Designing a nanobody against a FIMAH domain protein

The target was a FIMAH domain-containing protein from Acrocarpospora corrugata, or possibly one domain of it: MQTVQTVKFSLWTSTDEISALIDRFKAERKLTPAAAVKLQVRSARVMVSEDKGRERDKKKIVKKLERFVEAVNDPKIVSDAQIKATLLRDANALIVENGGTPEN

The binder began as this nanobody: QVQLQESGGGLVQAGGSLRLSCAASGSTSSINSYGWYRQAPGKQRELLASIRRGGRIYYADSVKDRFTISRDNAKNTVYLQINSLKPEDTAVYYCNSIVFEGATPVKIYWGQGTQVTVSS

Co-folded model of the target and the binder:
Amino acid sequence: MQTVQTVKFSLWTSTDEISALIDRFKAERKLTPAAAVKLQVRSARVMVSEDKGRERDKKKIVKKLERFVEAVNDPKIVSDAQIKATLLRDANALIVENGGTPEN
Amino acid sequence: QVQLQESGGGLVQAGGSLRLSCAASGSTSSINSYGWYRQAPGKQRELLASIRRGGRIYYADSVKDRFTISRDNAKNTVYLQINSLKPEDTAVYYCNSIVFEGATPVKIYWGQGTQVTVSS
């Protein structure tokens, strides 16, 4: 059985990487400017909780990542299946890293 | 608004080092993170490293052992030390900043880029 997370201390993605991906997809015109803003606001809210750095903030981080996942799953925001899969993969990896259970 | 100016690029032999600088001006107190990126001809722009206002640092796996990001808040300047350079590191290197204040729209500002060329 393979898990989404290989090793807790070997996380190969970050919220910074997710933000960079959103900006790249906007530049490639695979996200509208409005969709990119909606996703970036949610990634920014994750960053705020991450920067507090406390164990009790992990539940807030997971909750904010789940709201990001909700936006990625909205076909009005992300209609391209490849982009959706890429963003979900990274967001779910971060959910697991912070002690949550990924959805879908 | 934020303006970013990169410097420190140039031509260097394989195995060499460079220190890139990114000087920020304008509404710098609103910057939540700086990032360093590169783009080689025919390739997509890639994130190399970032540093957040609170000090959290990220490195891409491809450069983690060779690159170091740092910040001088008094000068509003972010640095990227790039060591053990290889010809495949040849690219235009960009600095960006992510700006947000609470629920306002997120804005991303880019510098003009600085060329790094590594000869063998």

The site was almost entirely helical. It included the target's acidic D16, E17, D23, E50 and D51, its basic R24 and R45, and its nonpolar A20, V41, A44 and M47. The nanobody's CDR2 loop faced much of the acidic surface, CDR3 lay across target Q40, V41 and A44, and the framework rested against target A20 and R24. Numbering here is sequential along each chain and follows no antibody scheme. All structures and effects on binding were computed predictions, not measurements.

Step 1 changed the binder's R to Y at position 52 and Y to F at position 58, and was predicted to be severely damaging. In CDR2, R52 had formed salt bridges with target D16, E50 and D51, while Y58 had hydrogen-bonded to target E17. The substitutions removed both the charge and the hydroxyl involved, and the variant could not be placed reliably.

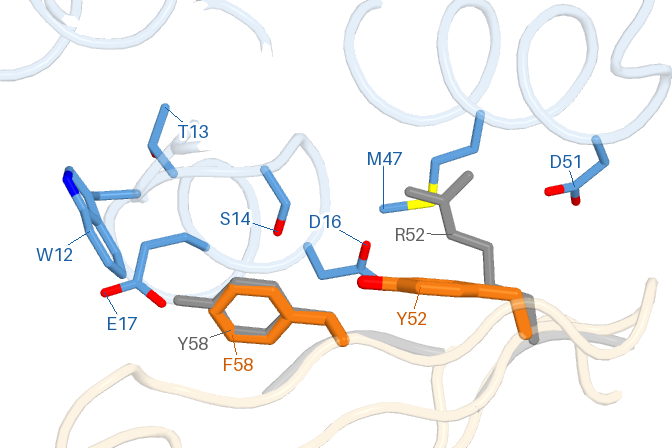
R to Y at 52 and Y to F at 58 are overlaid on the earlier pose, with old side chains gray, new ones orange, and target residues including D16, E17 and D51 blue. The close-ups each come from a single predicted structure, whose polar contacts are dashed; the text follows the consensus of the predictions, so the two can differ.

Step 2, R to H at position 52 with Y to F at position 58, was also predicted to be severely damaging. Histidine is shorter than arginine and mostly neutral, so it probably could not bridge the same target acids. No dependable complex emerged.

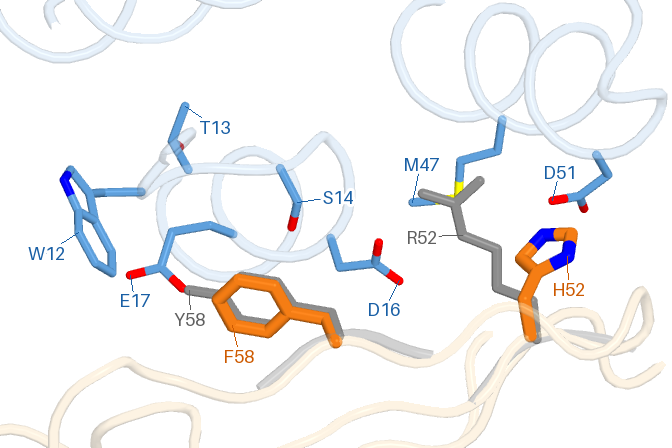
R to H at 52 and Y to F at 58 appear on the earlier pose near target D16, E17 and D51.

Step 3 combined S to D at position 50 with P to I at position 105, a pair predicted to be highly damaging. Binder S50 had hydrogen-bonded to target D16, whereas P105 in CDR3 only grazed target V37. The new pose was uncertain, but repulsion between neighboring aspartates was a plausible cause.

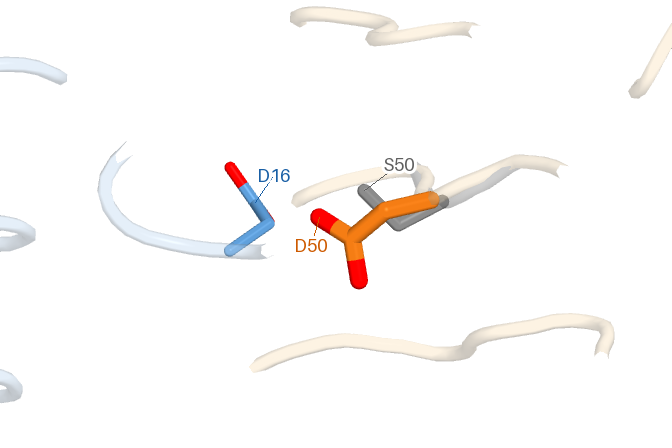
S to D at 50 is overlaid on the earlier pose beside target D16.

In step 4, R to N at position 56 and V to W at position 106 were predicted to be severely damaging. Binder R56 had hydrogen-bonded to the backbone of target E50, and V106 had nestled against target Q40 and V41. Asparagine may have been too short or tryptophan too bulky, though no trustworthy pose showed which.

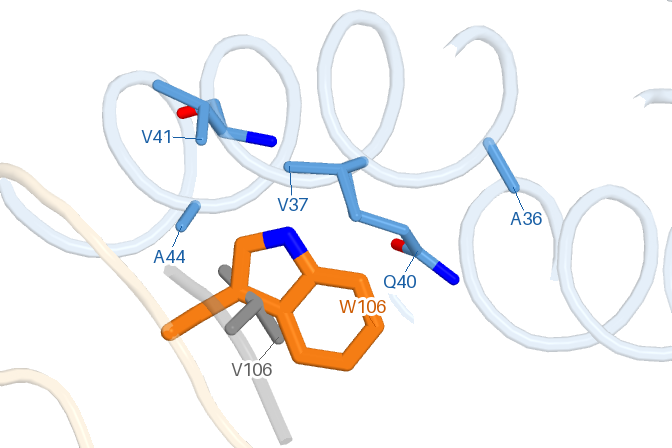
V to W at 106 is shown with target V37, Q40, V41 and A44.

Step 5 changed T to D at position 104 and P to T at position 105, and was predicted to be advantageous. Where binder T104 had only brushed target V41, D104 formed a salt bridge with target R45, while T105 made no lasting contact. Elsewhere in CDR3, the A103 backbone gained a hydrogen bond to target R45, and I108 shifted from target D23 to Q40. Charge pairing, a loop freed from proline, or both may have helped. Both substitutions entered the running best.

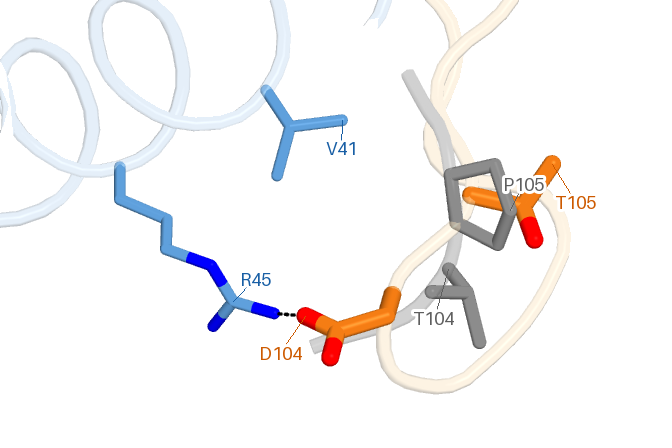
T to D at 104 and P to T at 105 appear near target V41 and R45, with the old binder laid onto the new pose.

Step 6, N to W at position 32 with V to M at position 106, was predicted to be highly damaging. N32 in CDR1 had skimmed target A44, M47 and V48, and binder V106 had rested on target V41. Larger side chains may have crowded this nonpolar surface, but the variant's placement was unresolved.

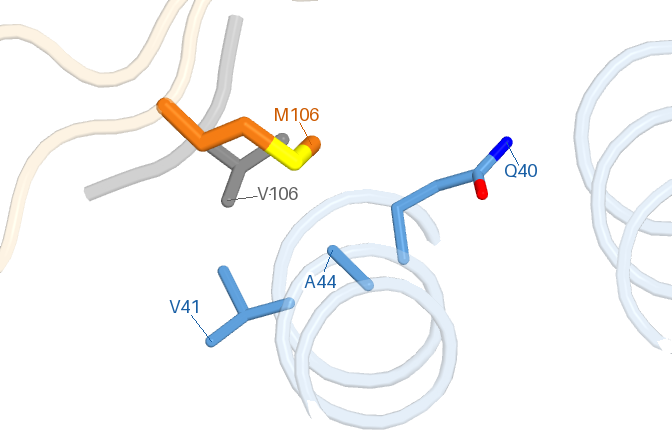
V to M at 106 is shown with target Q40, V41 and A44.

For step 7, R to H at position 52 and A to W at position 103 were predicted to be severely damaging. Besides its salt bridges, binder R52 had hydrogen-bonded to the backbone of target M47, and A103 had held target R45 through its own backbone. No reliable pose remained, which fitted the loss of arginine without excluding harm from tryptophan.

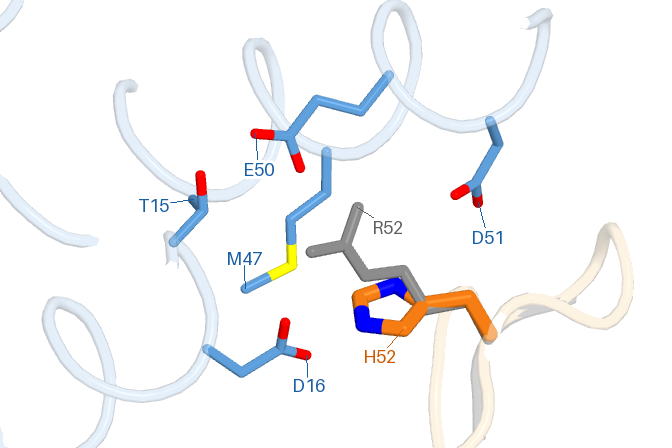
R to H at 52 appears on the earlier pose among target D16, M47, E50 and D51.

Step 8 introduced R to W at position 52 and R to Y at position 56, and was likewise predicted to be severely damaging. Both arginines had contacted target E50. Aromatic rings offer bulk but no positive charge for this acidic patch, which may explain why no convincing complex formed.

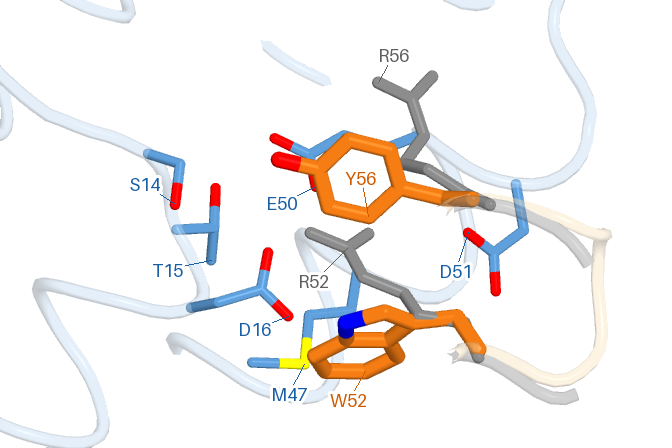
R to W at 52 and R to Y at 56 are overlaid on the earlier pose near target D16, E50 and D51.

In step 9, Y to I at position 58 with V to E at position 106 was predicted to be highly damaging. Binder Y58 had lain across target S14, D16 and E17, and V106 against target V41. The variant had no settled pose, perhaps because it lost a flat ring and put charge beside a nonpolar residue.

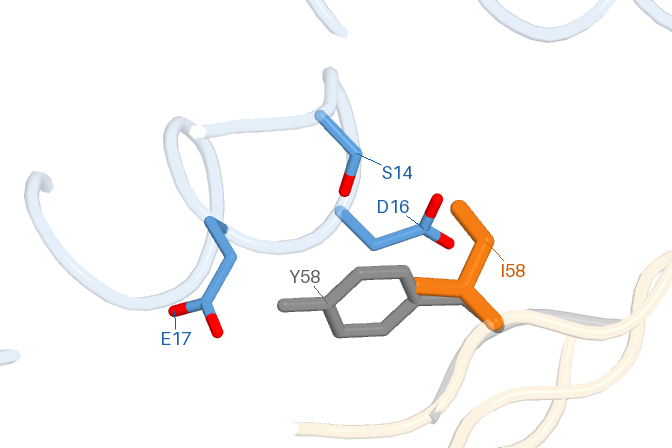
Y to I at 58 appears on the earlier pose beside target S14, D16 and E17.

Step 10 changed I to K at position 98 and I to T at position 108, which was predicted to be advantageous. In CDR3, I98 had leaned on target M47, whereas K98 formed a salt bridge with target D23 and lay against Q40. Binder position 108 gave up its own packing on target Q40 and just brushed D23. Pairing another acid was the likely benefit, although the smaller threonine may have made room. Both substitutions joined the running best.

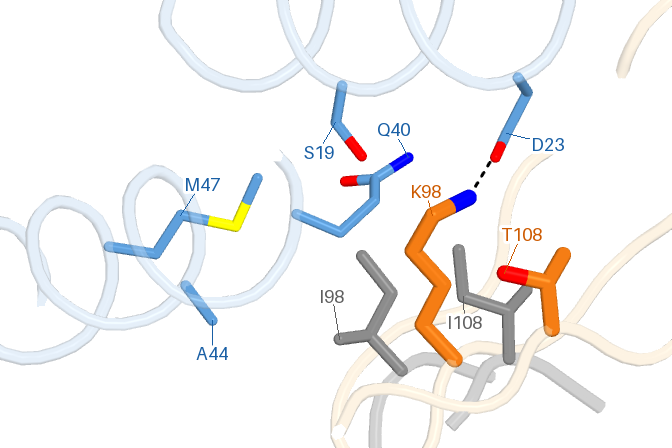
I to K at 98 and I to T at 108 are shown with target D23, Q40 and M47.

Step 11, R to V at position 52 with R to I at position 56, was predicted to be severely damaging. In the running best, both arginines formed salt bridges with target D51. Branched hydrocarbons would presumably have left the acids without partners, and no credible pose was found.

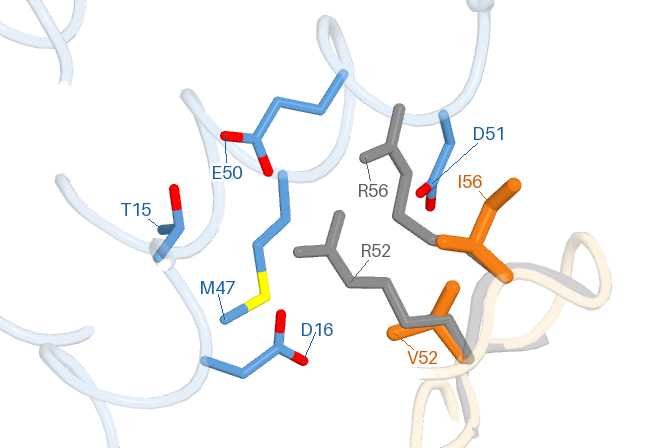
R to V at 52 and R to I at 56 appear on the earlier pose near target D16, E50 and D51.

In step 12, R to Y at position 52 and T to F at position 105 were predicted to be highly damaging. Binder T105 had only skimmed target V37 and V41, so losing the salt bridges of R52 seemed the likelier cause, though the new contacts could not be established.

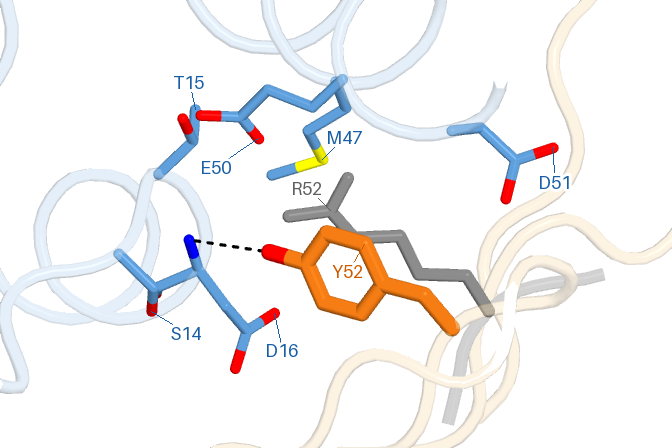
R to Y at 52 is shown among target D16, M47, E50 and D51.

Step 13 paired S to Y at position 50 with Y to K at position 58, and was predicted to be severely damaging. Tyrosine may not have fitted where the small serine met target D16, and lysine could not reproduce the ring's packing on target S14, D16 and E17. The arrangement of the complex was uncertain.

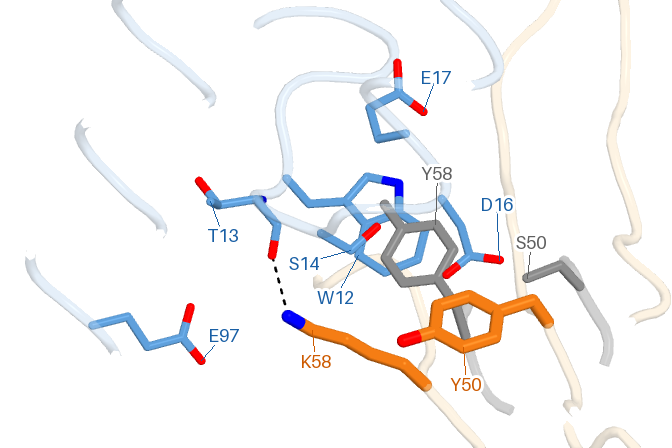
S to Y at 50 and Y to K at 58 are shown with target S14, D16 and E17.

Step 14, Y to K at position 58 with T to D at position 108, was also predicted to be severely damaging. It removed the tyrosine's hydrogen bond to target E17 and put an acid where binder T108 had brushed target D23. Either could have unsettled the pose, and adding positive charge near acids was not enough to keep it well defined.

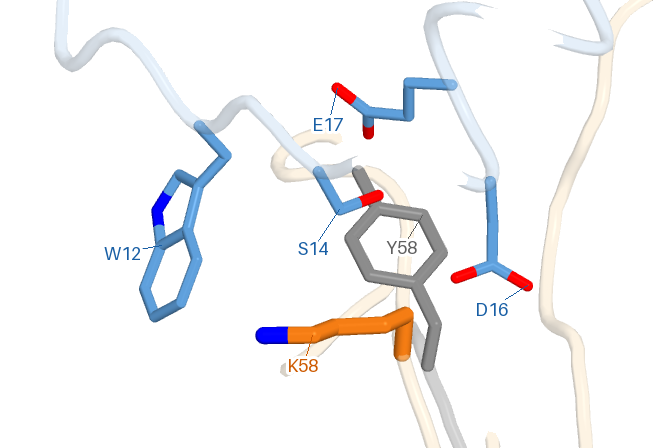
Y to K at 58 is shown with target W12, S14, D16 and E17.

Step 15 changed Y to F at position 58 and T to V at position 105, and was predicted to be damaging. Binder F58 still covered target S14, D16 and E17 but lacked the hydrogen bond to E17, while V105 only grazed target V41. The missing hydroxyl was the likeliest cost. Since a pose survived here, the heavier losses in steps 1 and 2 probably owed more to replacing R52.

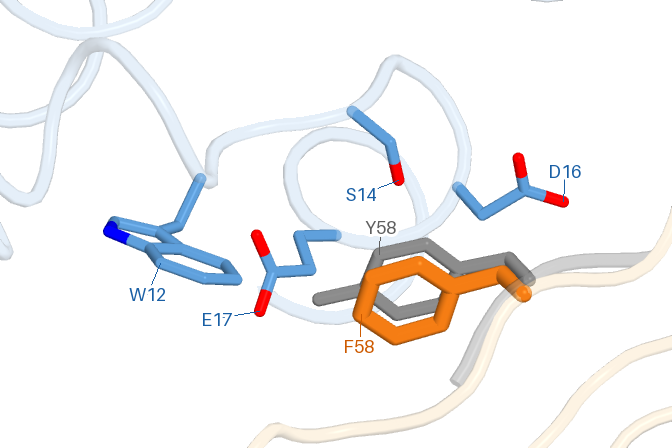
Y to F at 58 is shown beside target S14, D16 and E17.

In step 16, S to N at position 50 and N to H at position 96 were predicted to be damaging. Binder N50 kept the hydrogen bond to target D16 and pressed against it, and H96 touched target D23 as lightly as N96 had. These contacts did not explain the decline.

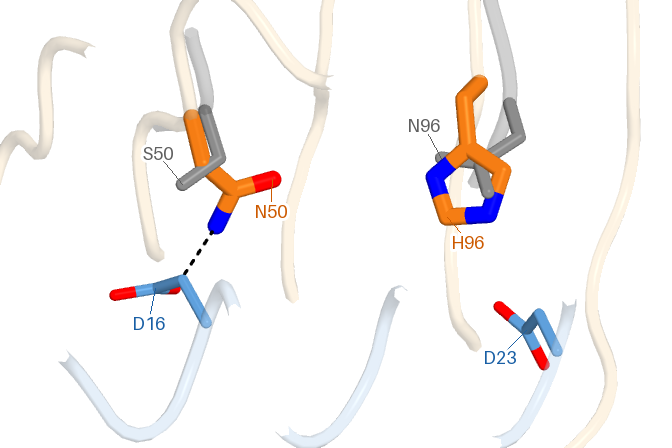
S to N at 50 and N to H at 96 are shown with target D16 and D23.

Step 17, S to I at position 33 with G to S at position 54, was predicted to be advantageous. Neither position had held a consistent contact. Now I33 in CDR1 packed against target M47, a good nonpolar match, and S54 in CDR2 sat against target D51 and hydrogen-bonded to it. Either addition could have helped, and both were carried into the running best.

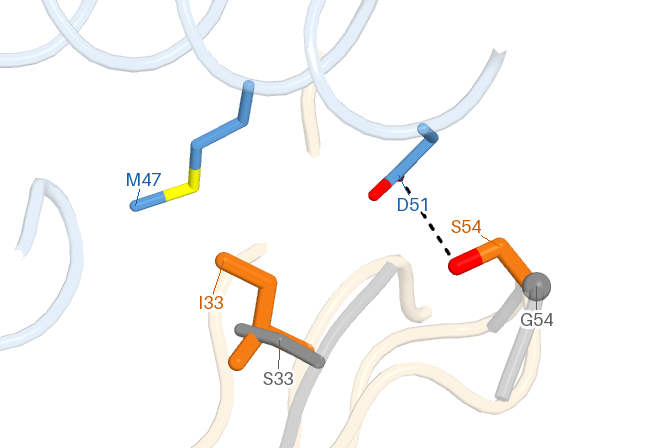
S to I at 33 and G to S at 54 are shown with target M47 and D51.

Step 18 changed D to A at position 104 and V to L at position 106, a pair predicted to be damaging. By then binder D104 no longer bridged to target R45 and only grazed V37 and V41, as alanine also did. Binder L106 kept contact with target Q40 but lost V41, suggesting that valine's compact shape fitted better.

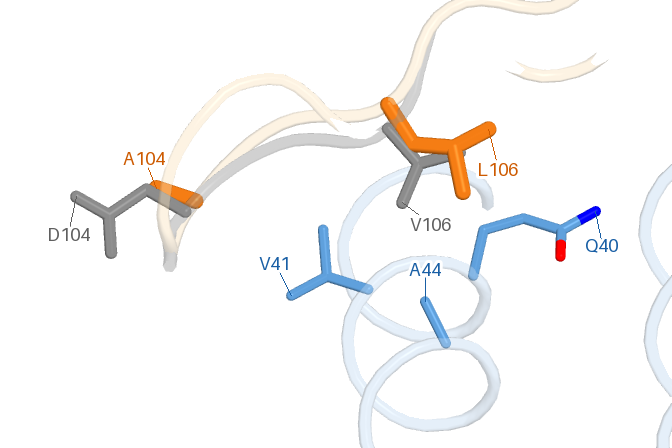
D to A at 104 and V to L at 106 are shown with target Q40, V41 and A44.

In step 19, A to E at position 103 and K to A at position 107 were predicted to be tolerated, with essentially no change. Binder position 103 kept its hydrogen bond to target R45, which used the backbone, and position 107 had no steady contact before or after. The running best stayed as it was.

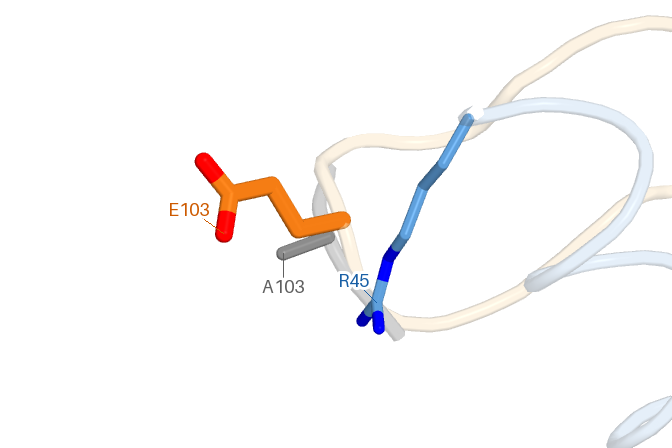
A to E at 103 is shown beside target R45.

The best design overall came from step 17 and also carried the substitutions of steps 5 and 10: QVQLQESGGGLVQAGGSLRLSCAASGSTSSINIYGWYRQAPGKQRELLASIRRSGRIYYADSVKDRFTISRDNAKNTVYLQINSLKPEDTAVYYCNSKVFEGADTVKTYWGQGTQVTVSS

Together, its I33, S54, K98, D104, T105 and T108 were predicted to be strongly advantageous relative to the start, and its interface was modelled with confidence.

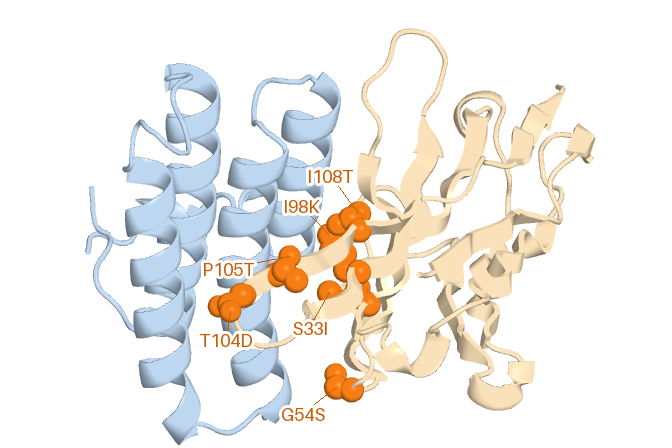
The whole final complex is shown with the target pale blue, the binder pale orange, and side chains that differ from the start as orange spheres.

Against this target, the predictions favored positive charges and hydrogen-bond donors facing the acids. Binder R52 appeared central, reaching target D16, E50 and D51, with R56 alongside it and K98 paired with target D23. Small serines at binder positions 50 and 54 suited target D16 and D51, and tyrosine at 58 supplied both a ring and a hydroxyl for target E17. Nonpolar binder I33, F100 and V106 covered target M47, A44 and V41, respectively, while the backbone at 103 held target R45. Framework Y37, Q44, L47 and W110 completed the interface but were never varied.

Because substitutions always came in pairs, the lessons for single positions remain inferences. The predictions favored avoiding uncharged replacements at binder positions 52 and 56, loss of tyrosine at 58, larger or charged side chains at 50 and 106, and acids placed beside target D16 or D23.